# Tuning a minibinder against a Bacillaceae acylphosphatase

The binder covers a surface of the target, a Bacillaceae acylphosphatase, where a glycine-containing loop runs into a helix. Aromatic and basic side chains line this patch, and neighboring loops add an aromatic ring on either side.

Target sequence: MKKHVHMIVDGRVQGVGFRHYTQLKAMECSINGWVRNRDNQKVEIDAEGEESNIQKFIEEIKKGPSPFASVSNVEVKVVNTPSHTHSFRVKYS

Starting minibinder, 89 residues: MEEEFRRELLRILLKPPSDEIIDEVMELLKKYEVPITDEERKYLEVMLMNYIKRLREKDPSAKEDARDIMYVATQLYRRAQRLLEAAAQ

Structure prediction before any mutation:
């Protein structure tokens, strides 16, 4: 069963390669969607994949790429509509 | 020493976009005896691939990729220096 989640990541997560880490983990977990920096120093993620893969992906995001970045909080919301994405990309705005 | 590493890294990143940039960055890490894990190698490769793609597309957001690459590679270099200092005790 596919899951679609929206995530907001707090911590030292901008300017440190976190978006590329996210893309790497999405590819490894077979997750589609995107990641971008937000104005308030947070990172925003849109992610869709099989339920077990989404759970693995969330755990990898919570870990982060220590020591380059540090994640202090991850908010996860289920989105009840399909994303219709077929890749995982880094967005720059 | 760190200044020279960073200067050489920047020189590599300023070359015309090609996949050889990835090999050159990895060779630079070897030259300065900067160990990296397989996970760290994959992570750096993804940043470099995105950078090269943005350069080929002439996308100004390539600057963000370059800053992230400089940050991560510099942190790896600093870690290597700390390990050498610890081993000297």

Binder helix 3 lies along the target helix carrying His20, Tyr21, Gln23, Leu24 and Lys25. Binder helix 4 meets the target's Gly15–Gly17 loop and its Arg12 and Arg19. Both helices reach target Phe68 and Tyr92.

Every binding call here is a prediction from a modeled interface, with structures and outcomes alike computed rather than measured. Each step mutates the running best, initially the starting design.

## Step 1: Threonine in place of Tyr43

With threonine in place of binder Tyr43, predicted binding would probably be about the same. The helix 3 tyrosine hydrogen-bonds to the backbone of target Val16 and Gly17 and rests against Gly17, His20, Tyr21, Pro65 and Phe68. Threonine keeps only the Tyr21 contact. Binder Met47 now reaches target Gly17, which may compensate in part, but the contacts do not explain why losing so much costs so little. The starting design stays.

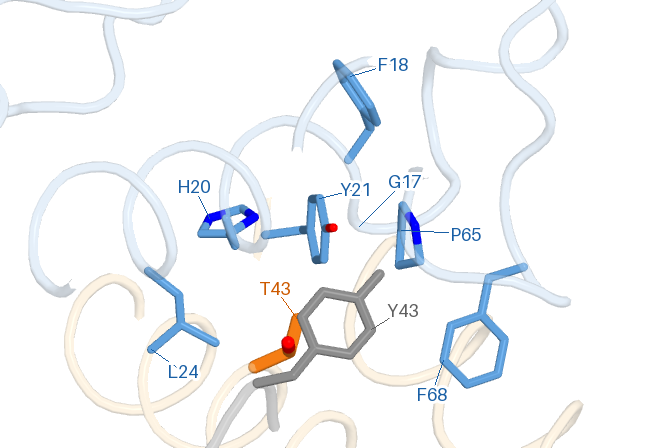
Threonine (orange) in place of binder Tyr43 (gray), with target residues including Gly17, His20, Tyr21 and Phe68 in blue. In every panel, a dashed line is a polar contact in that particular model; a bond that most other predictions lack is treated as absent in the text.

## Step 2: Asparagine in place of Glu64, phenylalanine in place of Tyr71

The variant with asparagine in place of Glu64 and phenylalanine in place of Tyr71 is expected to bind far less tightly than the running best. On binder helix 4, Glu64 forms a salt bridge with target Arg19, while Tyr71 hydrogen-bonds to target Arg12 and the Phe68 backbone. The mutations remove a charge and a hydroxyl together, and the variant has no reliable placement, so their effects cannot be separated. Neither is kept.

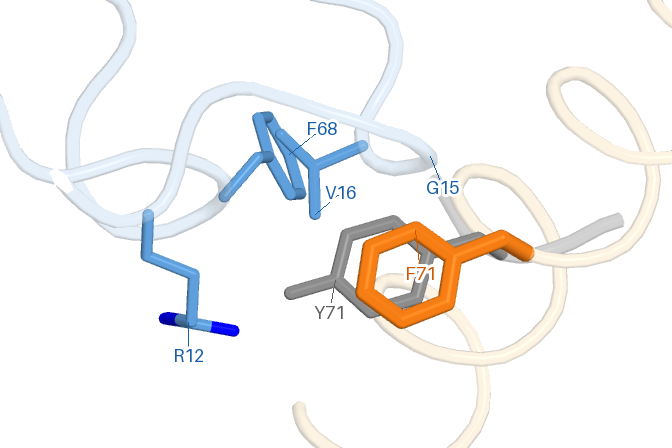
Phenylalanine in place of binder Tyr71, beside target Arg12, Val16 and Phe68.

## Step 3: Asparagine in place of Asp65

Predicted outcome for asparagine in place of Asp65: binder likely far looser than the running best. This helix 4 aspartate hydrogen-bonds to target His20 and Tyr92. Asparagine has nearly the same shape, yet the modeled complex becomes uncertain. That suggests the site needs the negative charge, or a pair of acceptor oxygens. Asp65 stays.

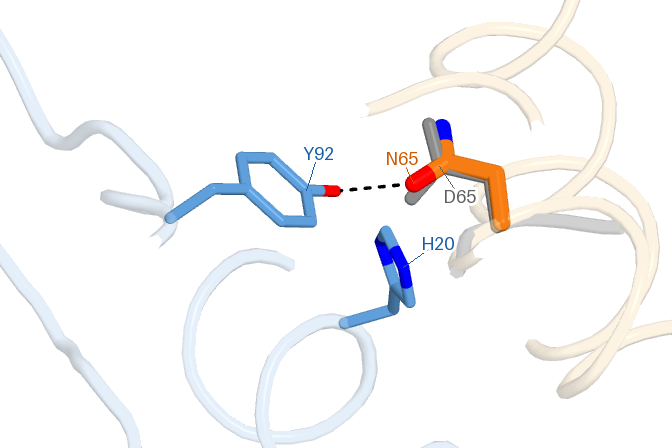
Asparagine in place of binder Asp65, with target His20 and Tyr92.

## Step 4: Threonine in place of Tyr43, asparagine in place of Asp65

If the binder had both threonine in place of Tyr43 and asparagine in place of Asp65, predicted binding would probably be severely compromised. Thr43 again touches only target Tyr21. Asn65 retains the hydrogen bonds to target His20 and Tyr92, so its contacts do not explain the drop. Steps 1 and 3 nevertheless point to the asparagine, perhaps because a neutral amide makes those bonds weaker than a carboxylate does. The pair is dropped.

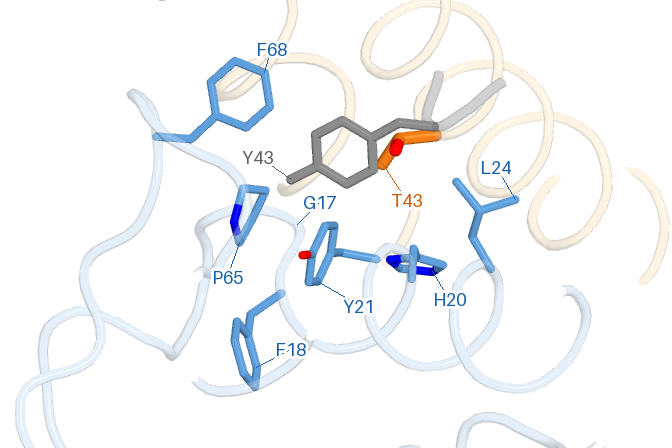
Threonine in place of binder Tyr43, near target His20, Tyr21 and Phe68.

## Step 5: Alanine in place of Tyr71, valine in place of Leu76

The variant with alanine in place of Tyr71 and valine in place of Leu76 should, by prediction, bind much less tightly than the running best. Both original helix 4 residues lean on target Phe68, and the tyrosine also engages target Val16 and Arg12. The shorter side chains probably leave this patch poorly covered, but no dependable arrangement emerges to show it, and neither mutation is isolated. The running best is unchanged.

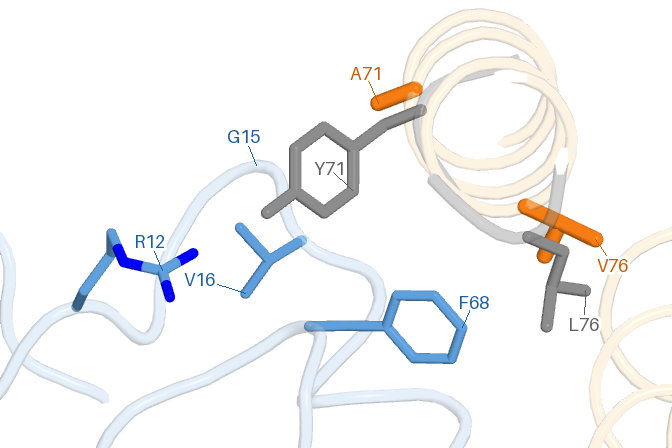
Alanine in place of binder Tyr71 and valine in place of Leu76, with target Arg12, Val16 and Phe68.

## Step 6: Isoleucine in place of Tyr43

Predicted outcome for isoleucine in place of Tyr43: binder likely much looser than the running best. Like threonine, isoleucine keeps only the contact with target Tyr21, so loss of the ring cannot be the whole explanation. Here binder Asn50 loses its packing against target His20 as well as the hydrogen bond, whereas threonine costs it only the bond. The bulkier, nonpolar branched side chain may seat helix 3 less well. It is not carried forward.

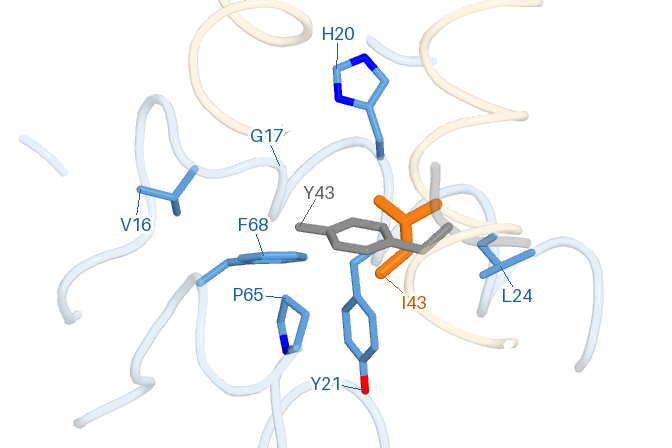
Isoleucine in place of binder Tyr43, among target Val16, Gly17, His20, Tyr21 and Phe68.

## Step 7: Glutamate in place of Asp68

With glutamate in place of binder Asp68, predicted binding would probably be improved. Either acid at this helix 4 position lies against target Gly15 and Gly17 and pairs with Arg19. Aspartate merely touches target His20, whereas glutamate hydrogen-bonds to it. The extra methylene plausibly lets the carboxylate serve both side chains at once. This variant becomes the running best.

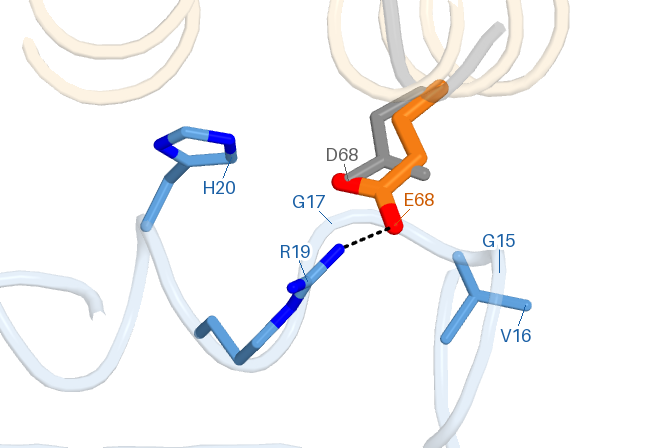
Glutamate in place of binder Asp68, with target Gly15, Gly17, Arg19 and His20.

## Step 8: Valine in place of Glu68

The variant with valine in place of binder Glu68 is expected to bind far less tightly than the running best. Valine can supply neither the salt bridge to target Arg19 nor the hydrogen bond to His20, and the binder's position is no longer well defined. A short hydrocarbon appears ill suited to this polar site. Glu68 is retained.

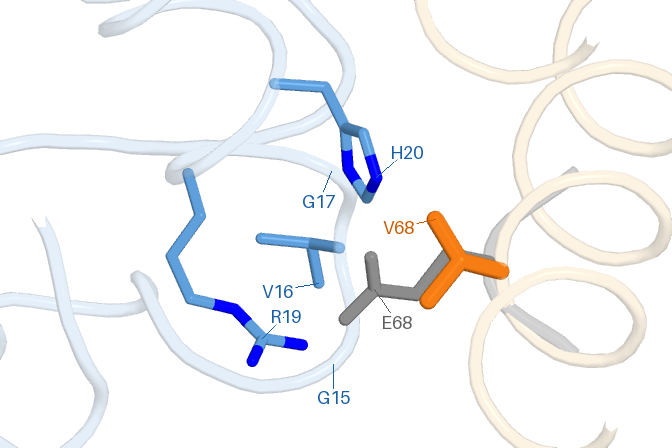
Valine in place of binder Glu68, by the target's Gly15–Gly17 loop, Arg19 and His20.

## Step 9: Isoleucine in place of Tyr71

Predicted outcome for isoleucine in place of Tyr71: binder likely far looser than the running best. The tyrosine covers target Val16 and Phe68 while hydrogen-bonding to Arg12 and the Phe68 backbone. With isoleucine there is no trustworthy complex to inspect. Hydrophobic character alone seems insufficient, though the missing feature could be the ring, the hydroxyl or both. The binder keeps Tyr71.

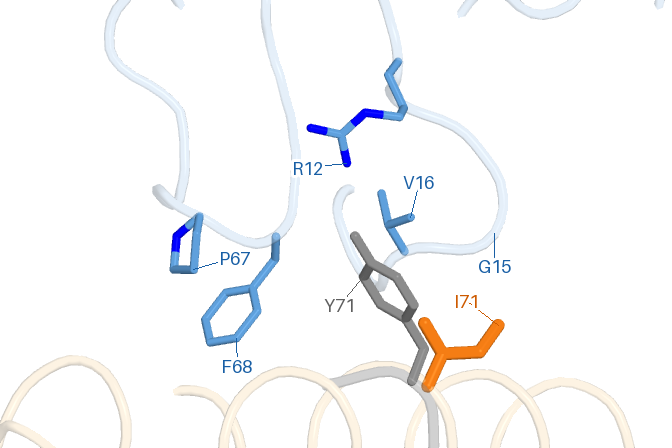
Isoleucine in place of binder Tyr71, near target Arg12, Val16, Pro67 and Phe68.

## Step 10: Aspartate in place of Ser61

If aspartate stood in place of binder Ser61, predicted binding would probably be compromised. Both residues touch target Tyr92 from helix 4, but with aspartate, binder Asp65 stops packing against that ring. Another acid one turn from binder Glu64 and Asp65 may disturb them through charge repulsion. Serine remains.

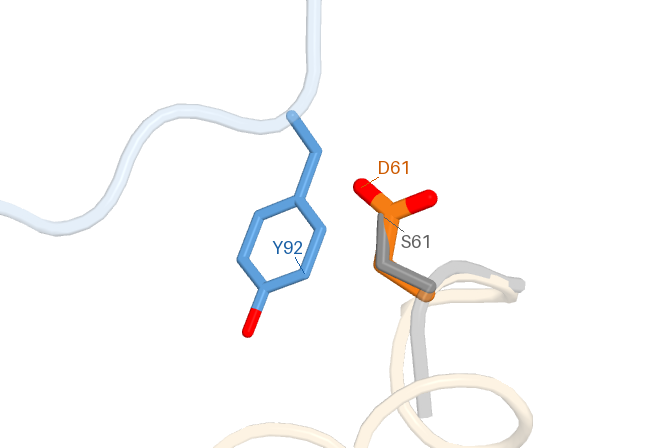
Aspartate in place of binder Ser61, next to target Tyr92.

## Step 11: Phenylalanine in place of Glu64

The variant with phenylalanine in place of binder Glu64 is predicted to bind much less tightly than the running best. The glutamate's contact in this design is its salt bridge with target Arg19, which a phenyl ring cannot form. The variant cannot be placed with confidence. Lost charge would fit step 2 as well, although added bulk may also matter here. The mutation is set aside.

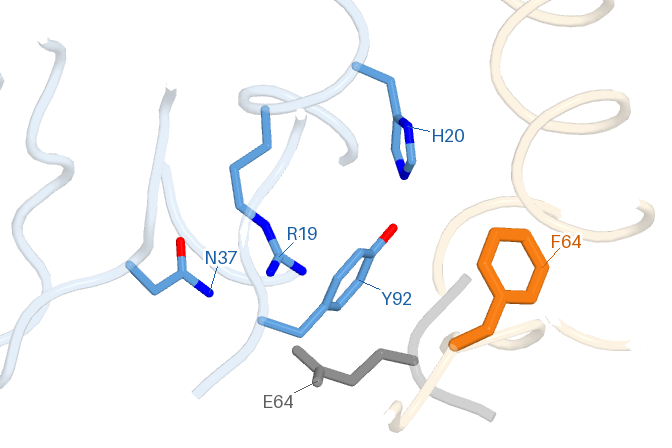
Phenylalanine in place of binder Glu64, overlaid on the earlier design's pose, with target Arg19, His20, Asn37 and Tyr92.

## Step 12: Tyrosine in place of Leu76

Predicted outcome for tyrosine in place of Leu76: binder likely much looser than the running best. Leucine sits against target Phe68, while tyrosine finds no consistent partner on the target. Binder Tyr71 also loses its hydrogen bond to the target's Phe68 backbone. The longer, rigid side chain probably fits this edge less well than leucine, which stays.

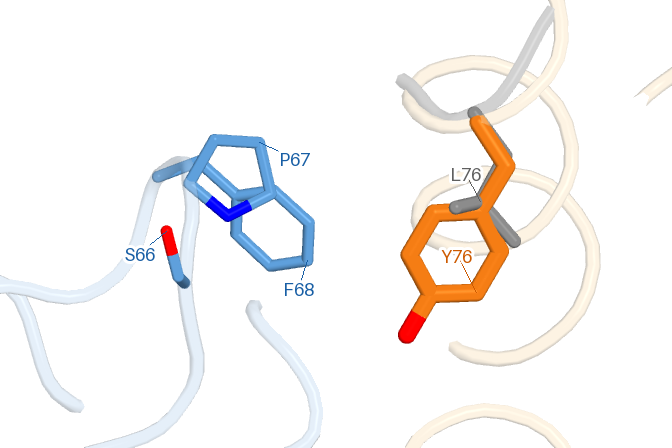
Tyrosine in place of binder Leu76, beside target Ser66, Pro67 and Phe68.

## Step 13: Threonine in place of both Tyr43 and Arg54

With threonine in place of both Tyr43 and Arg54 on binder helix 3, predicted binding would probably be improved. Thr43 keeps only target Tyr21, and Thr54 touches target Tyr92 as the arginine does. Binder Glu39 gains packing against target Tyr21 and Lys25, and binder Met47 against target Gly17. Meanwhile, binder Asn50 and Asp65 lose their hydrogen bonds to target His20, and binder Tyr71 loses its bond to the target backbone.

Smaller side chains may let helix 3 settle more snugly. Neither mutation can take the credit, since Thr54 is untested alone and the neutral result for Thr43 predates Glu68. Both join Glu68 in the new running best.

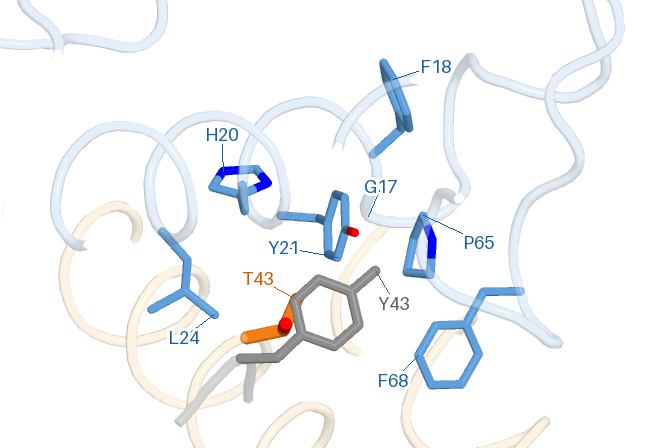
Threonine in place of binder Tyr43, with target Gly17, His20, Tyr21 and Leu24.

## Step 14: Alanine in place of Ser61

The variant with alanine in place of binder Ser61 is expected to bind about as well as the running best. Alanine preserves the contact with target Tyr92, suggesting that the serine hydroxyl adds little. Together with step 10, this points to a preference for a small, uncharged residue. The running best keeps serine.

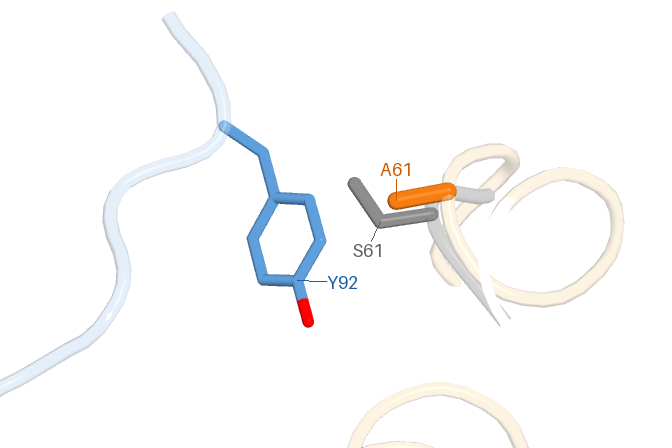
Alanine in place of binder Ser61, next to target Tyr92.

## Step 15: Glutamine in place of Asn50, arginine in place of Thr54

Predicted outcome for glutamine in place of Asn50 with arginine in place of Thr54: binder likely far looser than the running best. On helix 3, Asn50 lies against target His20 and hydrogen-bonds to Gln23, whereas glutamine only grazes target His20 and Tyr92. Arg54 maintains the Tyr92 contact, but binder Asp65 loses its packing there. New contacts from binder Leu76 and Arg79 to target Pro67 evidently do not compensate. The longer amide may fit poorly, though the returning arginine could also contribute. Both are dropped.

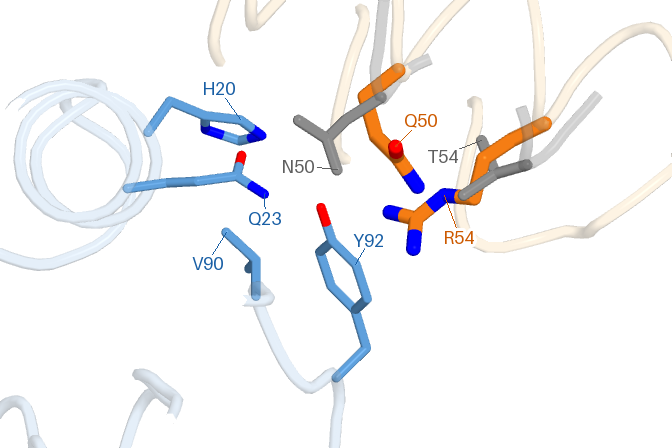
Glutamine in place of binder Asn50 and arginine in place of Thr54, with target His20, Gln23, Val90 and Tyr92.

## Step 16: Tyrosine in place of Glu68

If tyrosine stood in place of binder Glu68, predicted binding would probably be severely compromised. In the running best, the glutamate nestles against the target's Gly15–Gly17 loop, hydrogen-bonds to the Val16 and Gly17 backbone, and pairs with Arg19. Tyrosine leaves the binding geometry unresolved. As with valine, the likely problem is the loss of a carboxylate where backbone amides and an arginine favor an anion. Glu68 stays.

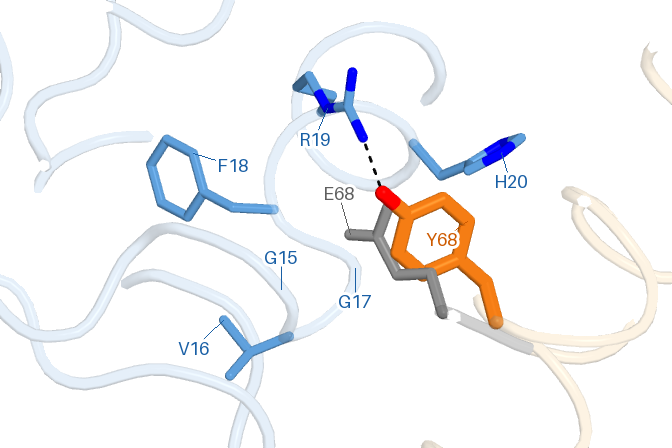
Tyrosine in place of binder Glu68, alongside target Gly15 through His20.

## Step 17: Alanine in place of Glu39, glutamine in place of Arg79

The variant with alanine in place of Glu39 and glutamine in place of Arg79 is predicted to bind far less tightly than the running best. Glu39, on binder helix 3, touches target Tyr21 and forms a salt bridge with Lys25, albeit near the like-charged target Glu60. Arg79, on helix 4, only brushes target Pro67. Neither replacement holds a steady contact, and the binder shifts: its Glu40, Thr54 and Tyr71 lose contacts with target Phe68, Tyr92 and Arg12, respectively. The lost salt bridge is a plausible cause, but the mutations are not separated. Neither is kept.

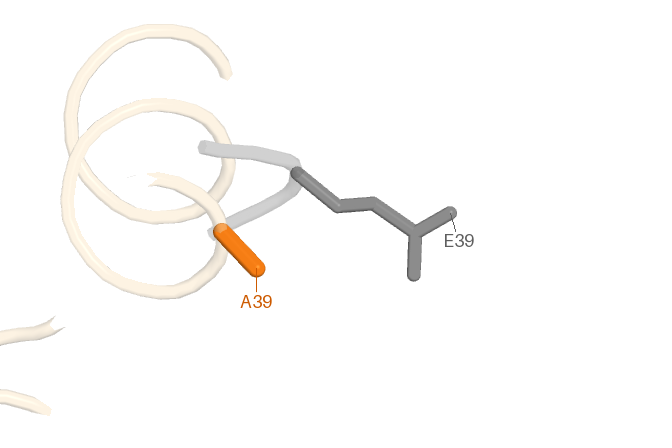
Alanine in place of binder Glu39, with the old binder laid onto the variant's pose.

## The overall best design

The best design comes from step 13, with threonine in place of Tyr43 and Arg54 and glutamate in place of Asp68. It is predicted to bind far better than the start, and its interface is modeled with confidence.

Final sequence: MEEEFRRELLRILLKPPSDEIIDEVMELLKKYEVPITDEERKTLEVMLMNYIKTLREKDPSAKEDAREIMYVATQLYRRAQRLLEAAAQ

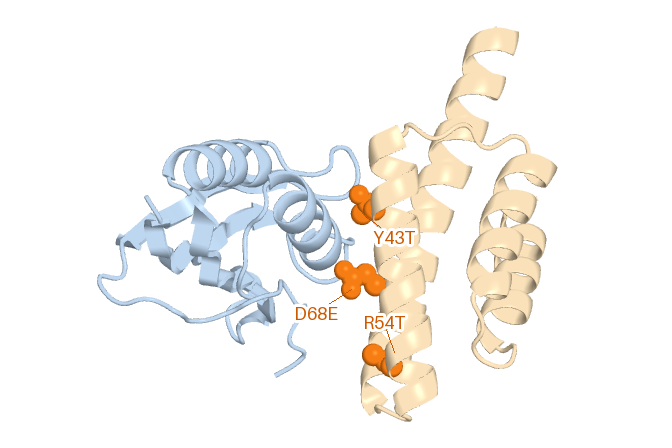
The whole final complex, with the target in pale blue, the binder in pale orange and side chains that differ from the start as orange spheres.

## What this target wants from a binder

The predictions favor an acidic face on binder helix 4: Glu68 against the target's Gly15–Gly17 loop and Arg19, Glu64 also paired with Arg19, and Asp65 bonded to target Tyr92. Farther along, they favor Tyr71 for target Arg12 and Val16, and the aliphatic Leu76, beside the untested Val72, for target Phe68.

On binder helix 3, the favored design combines small threonines at 43 and 54, with nonpolar Val46 and Met47 against target His20. Binder Glu39 and Asn50, partners of target Lys25 and Gln23, look worth preserving, although each is mutated only alongside another residue. Binder position 61 accepts serine or alanine.

The predictions disfavor neutral replacements for binder acids 64, 65 and 68, an extra acid at 61, isoleucine at 43 or 71, and tyrosine at 76. They also caution against judging a residue by how much it touches: the extensively engaged Tyr43 can give way to threonine, while the subtle exchange of Asp65 for an amide sharply weakens predicted binding.